# A helical minibinder against a prokaryotic phospholipase A2

The starting design is a 67-residue minibinder with three helices, and it has no reliably modelled position on its target, a prokaryotic phospholipase A2 from Streptomycetaceae. All structures and binding effects described here are computed, not measured.

Target: MTRVRTALPALAVAVAAALGPGAAPVSAETPLQRADRLMTMGYAEFARQPHAAPFDWETDGCTGLDVARQATFRQACVQHDFGYGNYGPSSTLRLDPTDTRRAWIDKRFYQEMRQICTDQHGSDGQCMADAETIYGGVRLLGGLRW

Starting binder: MKKKKYTEEELLKEAIALYKKIKKNKKNPLEKIWKLMKILRELFKVDEGSEEALDAFDKFVDKYLNQ

Modelled complex:
């Protein structure tokens, strides 16, 4: 009785263990795909992301806003700065330096500011009005920073 | 109620004039931006904070400010 055991060879085990990277596509993402994923996550999840290469993570928050609005919308502003700082014609990476992409980045900013209003301010009308006004500002003047 | 309605052409002219003022003097831009957005909401007949208001802004920028 020995057992020889069958211990079989784990062939089955080895086969199962060879799942390969197909189950984790992270290593297959391009920088543009990674940036798009970062820009489409919510503002709070974005704030928890490690500042990985190759992206520029520099941000000055909500430069141009008064102190109260900066405090309210800071995390959305930080995510918006990531968009301009990595996609735009003035960025090192220039992931997609087009007016269409800038408009998309600005719309994502608006969506996240509204989410802050819902999450943290009870969907207050002033918060929502501020979000729309700030969005108008980046649409009209954001080209100066792009 | 009195008819003080502005035509679409008058609203558009006022919006473009206000945009030019914003570009010329950037001091305190948020008040002027807020006024511009009120005009655009009236021009496109959309509610504050709606998706339609967002689209109206994009159309205004694309059609009249990228020239």
């Amino acid at each position: 009785m020995t057992r020889v055991r069958t211990a079989l060879p784990a062939l089955a085990v080895a086969v199962a263990a060879a799942l390969g990277p197909g189950a984790a596509p992270v290593s297959a993402e391009t920088p543009l795909q990674r940036a798009d994923r970062l820009m489409t996550m919510g503002y709070a999840e974005f704030a928890r992301q490690p500042h990985a290469a190759p992206f520029d993570w520099e941000t000055d928050g909500c430069t141009g806003l008064d102190v109260a609005r900066q405090a309210t919308f800071r995390q959305a502003c930080v995510q918006h700065d990531f968009g301009y700082g990595n996609y735009g014609p003035s960025s090192t990476l220039r992931l997609d330096p087009t007016d269409t992409r800038r408009a998309w980045i600005d719309k994502r900013f608006y969506q996240e500011m509204r989410q802050i209003c819902t999450d943290q301010h009870g969907s207050d009308g002033q918060c929502m009005a501020d979000a729309e006004t700030i969005y108008g500002g980046v649409r009209l003047l954001g080209g100066l920073r792009w | 109620m009195k008819k003080k309605k502005y035509t679409e052409e008058e609203l558009l002219k006022e919006a473009i004039a206000l945009y030019k003022k914003i570009k010329k003097n950037k001091k305190n831009p948020l008040e002027k931006i807020w006024k511009l957005m009120k005009i655009l909401r009236e021009l496109f007949k959309v509610d504050e904070g709606s998706e339609e208001a967002l689209d109206a802004f994009d159309k205004f920028v694309d059609k009249y400010l990228n020239q």

Each variant is compared with its parent, the best design so far. Residues belong to the binder unless assigned to the target.

## Helix 2 and the following loop

I33A and M37F, both in helix 2, give a predicted loss. Neither parent nor variant docks convincingly, so contacts cannot explain the difference.

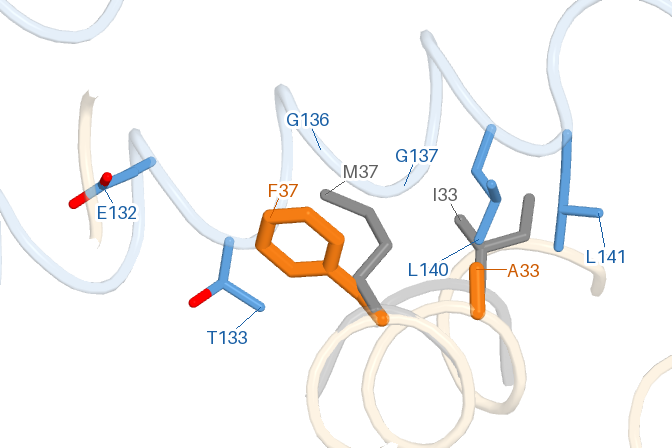
I33A and M37F near target E132, T133, G136 and L140, with the old binder laid onto the new pose; old side chains are gray, new ones orange and target residues blue. Dashes in these pictures mark polar contacts in a single prediction; a bond that most other predictions lack is treated as absent in the text.

W34A, R41H and G49A bring a large predicted gain, and this variant becomes the parent. A defined pose appears. In helix 2, A34 grazes target T133 and H41 hydrogen-bonds to target E132. In the loop, A49 packs against target M128 and makes backbone hydrogen bonds with target Y110, R114 and E132. Removing the bulky tryptophan may let the helix approach, while replacing glycine may steady the loop, but no edit can be credited alone.

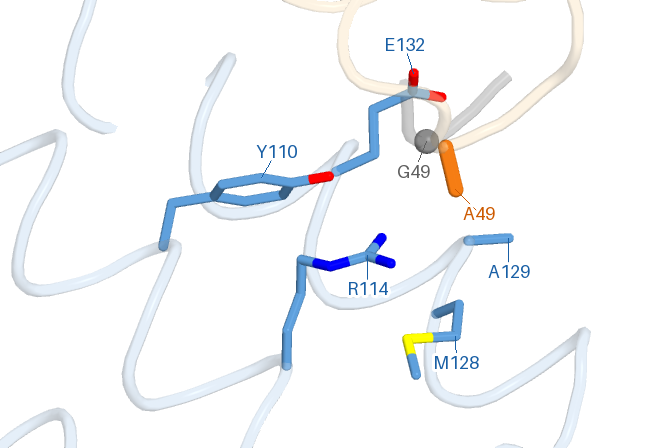
G49A beside target Y110, R114, M128, A129 and E132.

With I33M and L36F, the result is a predicted loss. I33 packs on target T133 and G136, and methionine extends that reach to target G137 and L140. F36, like the leucine before it, only brushes target L140. Meanwhile D58 loses its salt bridge to target K107, which may outweigh the added packing.

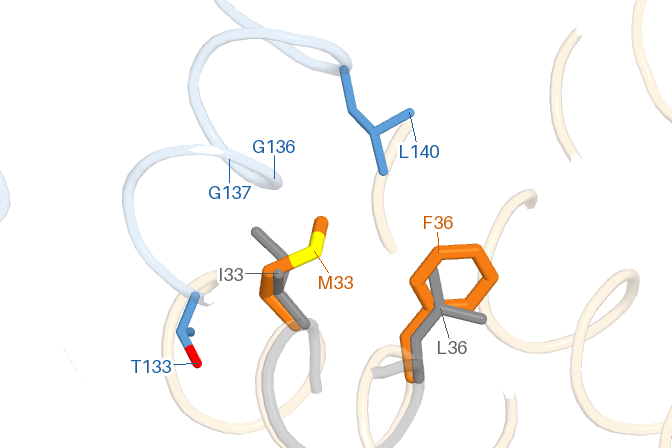
I33M and L36F with target T133, G136, G137 and L140.

## Helix 3 and its neighbors

M37Y, S50T and F57L cause a large predicted loss. In the parent, M37 lies against target E132, loop residue S50 skims target Y110 and E132, and F57 in helix 3 covers target Y135, G136, R139 and L140. The variant has no dependable pose. Glycine leaves room on a helix surface for a flat ring, and leucine may fill that room poorly.

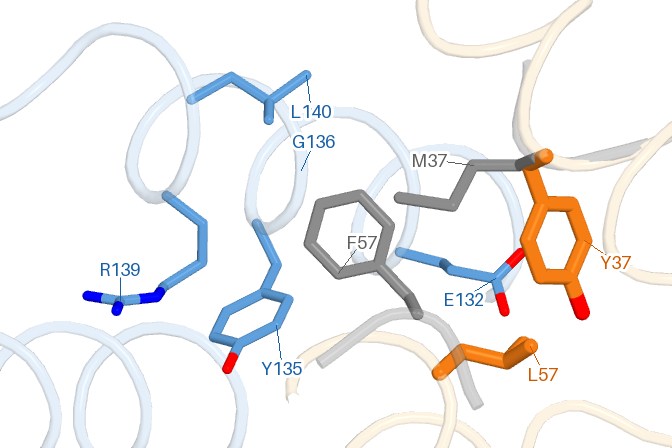
F57L and M37Y near target E132, Y135, G136, R139 and L140, with the variant laid onto the parent's pose.

A large predicted loss follows L36Y and S50D. Both original residues touch the target only lightly, yet the pose becomes uncertain. Aspartate would bring a negative charge near target E132, and tyrosine may crowd the binder's own helices.

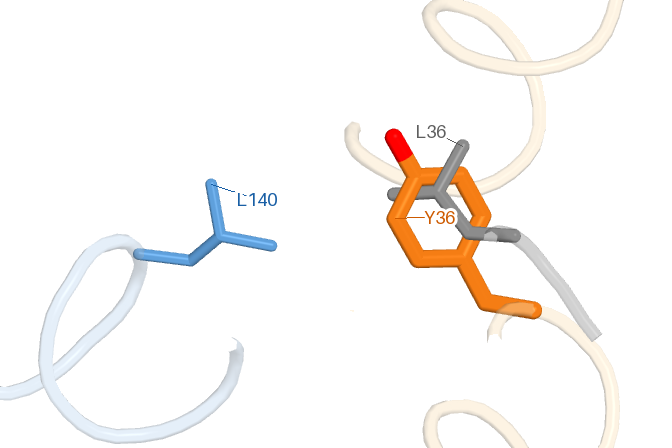
L36Y near target L140, with the variant laid onto the parent's pose.

Combining A53I and F57E produces a large predicted loss, with no settled placement. Isoleucine adds bulk where A53 just reaches target E132. Glutamate could in principle pair with target R139, but it puts a charge where the phenyl ring covers a largely nonpolar surface.

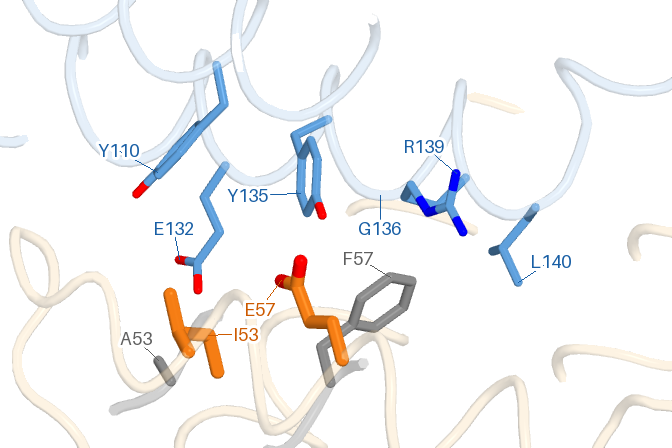
F57E and A53I with target Y110, E132, Y135, G136, R139 and L140.

E48D and F57Y yield a large predicted loss. The shorter acid leaves target A129, and Y57 keeps only target L140 from the ring's former patch. The pose shifts: I33 and M37 gain packing, but A49 parts from target Y110, R114 and M128. The added hydroxyl may be hard to accommodate, though the loop edit could also be responsible.

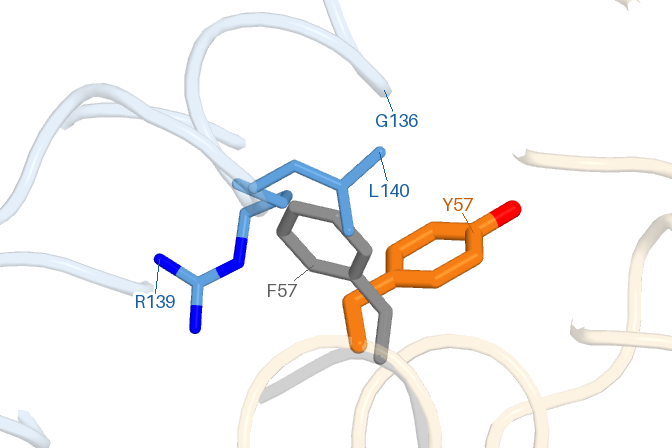
F57Y near target G136, R139 and L140, with the old binder laid onto the new pose.

E14M, A53S and L54V deliver a predicted gain and are carried forward. Serine turns a glancing contact with target E132 into a hydrogen bond, a plausible benefit for little added bulk. V54 packs on target K107, Y110 and Y135 as leucine does, and position 14 in helix 1 stays off the interface. Elsewhere, I22 meets target L140, A49 packs on target E132 and S50 gains a backbone hydrogen bond with target Y110, although F57 leaves target Y135.

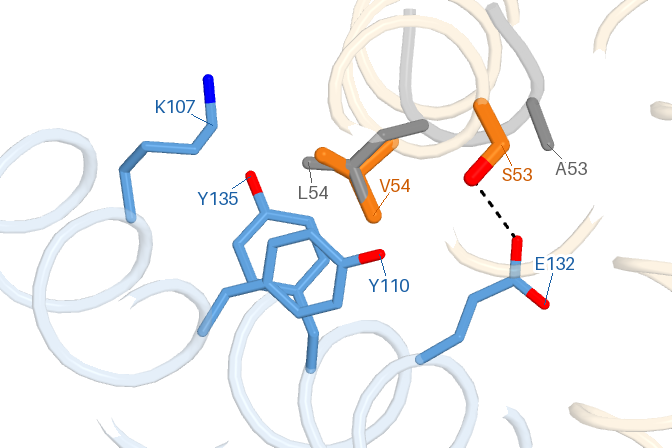
L54V and A53S with target K107, Y110, E132 and Y135.

For M37I, A49K and F57Y, the outcome is a large predicted loss. No credible pose remains. The edits touch M37's contact with target E132, the loop's hydrogen-bonding site and the phenyl ring's patch all at once. Lysine may be too long for alanine's place, and it would carry positive charge toward target R114.

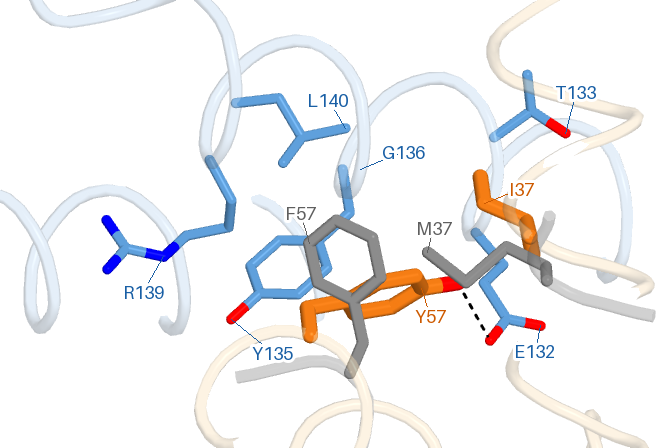
F57Y and M37I with target E132, T133, Y135, G136, R139 and L140.

## Along the face of helix 2

P29I, A34Q and D55E lead to a large predicted loss. Isoleucine preserves proline's packing on target L141, but Q34 only grazes target Q126 and T133, whereas the parent's alanine now sits against T133. E55 loses aspartate's salt bridge to target K107, suggesting that length matters as well as charge. S50's hydrogen bond also disappears.

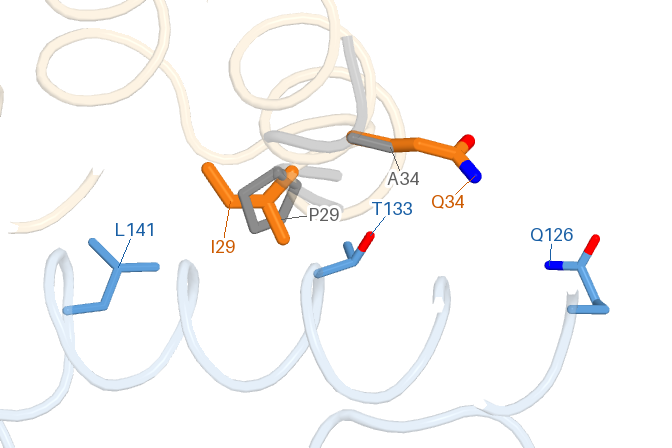
P29I and A34Q with target Q126, T133 and L141.

Pairing M37Y with S50T gives a predicted loss. Tyrosine keeps methionine's packing on target E132, hydrogen-bonds to that residue's backbone and reaches target T133. However, both T50 and A49 lack the parent's backbone hydrogen bonds with target Y110. The loop's fit may be worth more than the new helix contacts.

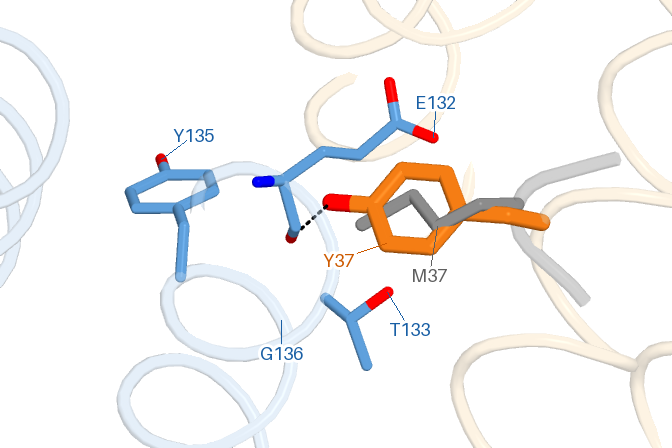
M37Y with target E132, T133, Y135 and G136.

L12E and P29A make a predicted gain, establishing a new parent. Position 12 in helix 1 has no lasting target contact in either form. A29 touches target L141 more lightly than proline does, while V61 gains packing on target L140. A small adjustment of the helices is possible, but the contacts do not clearly explain the result.

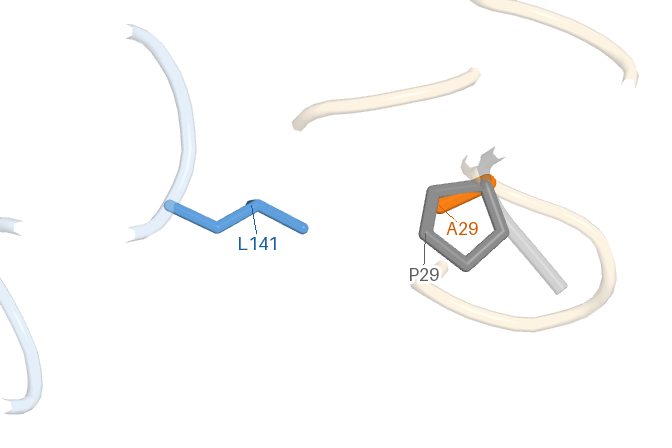
P29A beside target L141.

## The loop and the flanking helices

K4G, A49N and V54K incur a large predicted loss, and the binder no longer docks reliably. K4 makes no steady contact in the parent, so the other edits are likelier causes. Asparagine enlarges the closely fitted loop residue, and lysine replaces valine's nonpolar packing with a positive charge beside target K107.

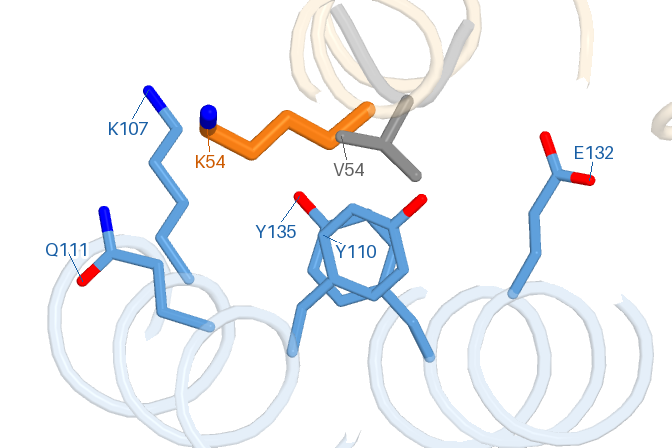
V54K with target K107, Y110, Q111, E132 and Y135.

A predicted loss comes with M37Y, V61I and D62E. Y37 again adds a hydrogen bond to the backbone of target E132 and packing on target T133, but A34 loses its own packing on T133. Isoleucine meets target L140 as valine does, and neither acid at 62 holds a contact. The larger ring may keep helix 2 from lying close.

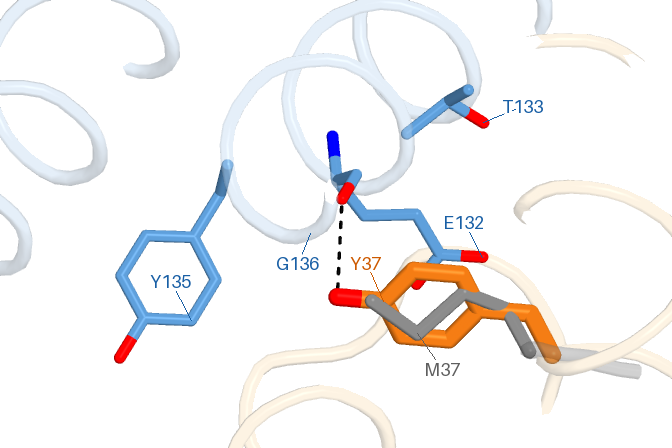
M37Y with target E132, T133, Y135 and G136.

A34F, A49N and D58E result in a large predicted loss. F34 merely brushes target A129 and T133. N49 gives up alanine's hydrogen bonds and packing, leaving a faint touch on target R114. E58 retains the links to target Y135 and R139 but loses packing on Y135 and the salt bridge to target K107. E48 moves away from the like-charged target E132, yet that relief evidently does not compensate.

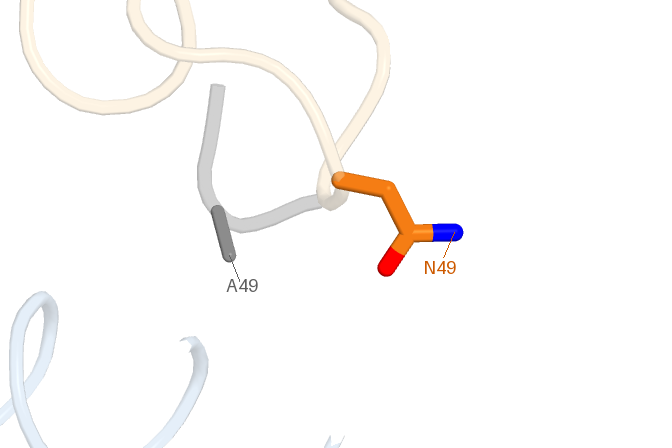
A49N with the old binder laid onto the new pose, and no target residue close enough to draw.

Together, M37Y and F57L bring a large predicted loss. Y37 packs on target E132 and G136. L57 meets target Y135 and R139, abandoning phenylalanine's contacts with target G136 and L140. I22 and I33 also leave target L140, and A34 leaves target T133, suggesting that the phenyl ring helps seat the surrounding helices.

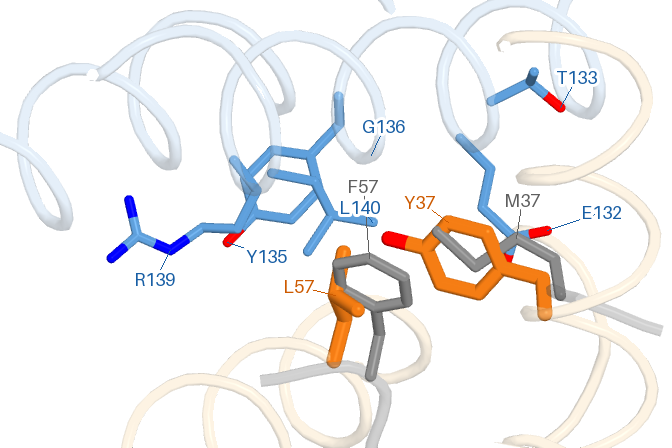
F57L and M37Y with target E132, T133, Y135, G136, R139 and L140.

## The whole interface

The best design carries L12E, E14M, P29A, W34A, R41H, G49A, A53S and L54V. It shows a large predicted gain over the start and has a confidently modelled interface.

Final binder: MKKKKYTEEELEKMAIALYKKIKKNKKNALEKIAKLMKILHELFKVDEASEESVDAFDKFVDKYLNQ

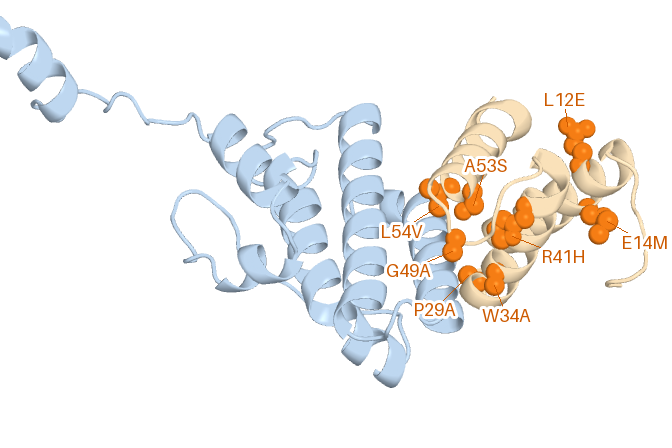
The final complex, with the target pale blue, the binder pale orange and side chains that differ from the start as orange spheres.

The predictions favor nonpolar cover for the target helix running through T133, G136 and L140. F57 lies over target G136, I33 and a small A34 meet target T133, and Y19, I22, I33, F57 and V61 surround target L140.

Beside this patch, they favor compact polar partners. H41 and S53 hydrogen-bond to target E132, while A49 and S50 hold the loop against target Y110 through backbone bonds. A nonpolar V54 rests on target K107, Y110 and Y135. The short acids D55 and D58 pair with target K107, and D58 also reaches target R139.

The predictions disfavor replacing F57, M37 or S50, enlarging A34 or A49, lengthening D55 or D58, and placing positive charge at 54. Because edits always come in groups, these preferences are inferences, best supported at 37, 49 and 57, where different replacements repeatedly accompany predicted losses.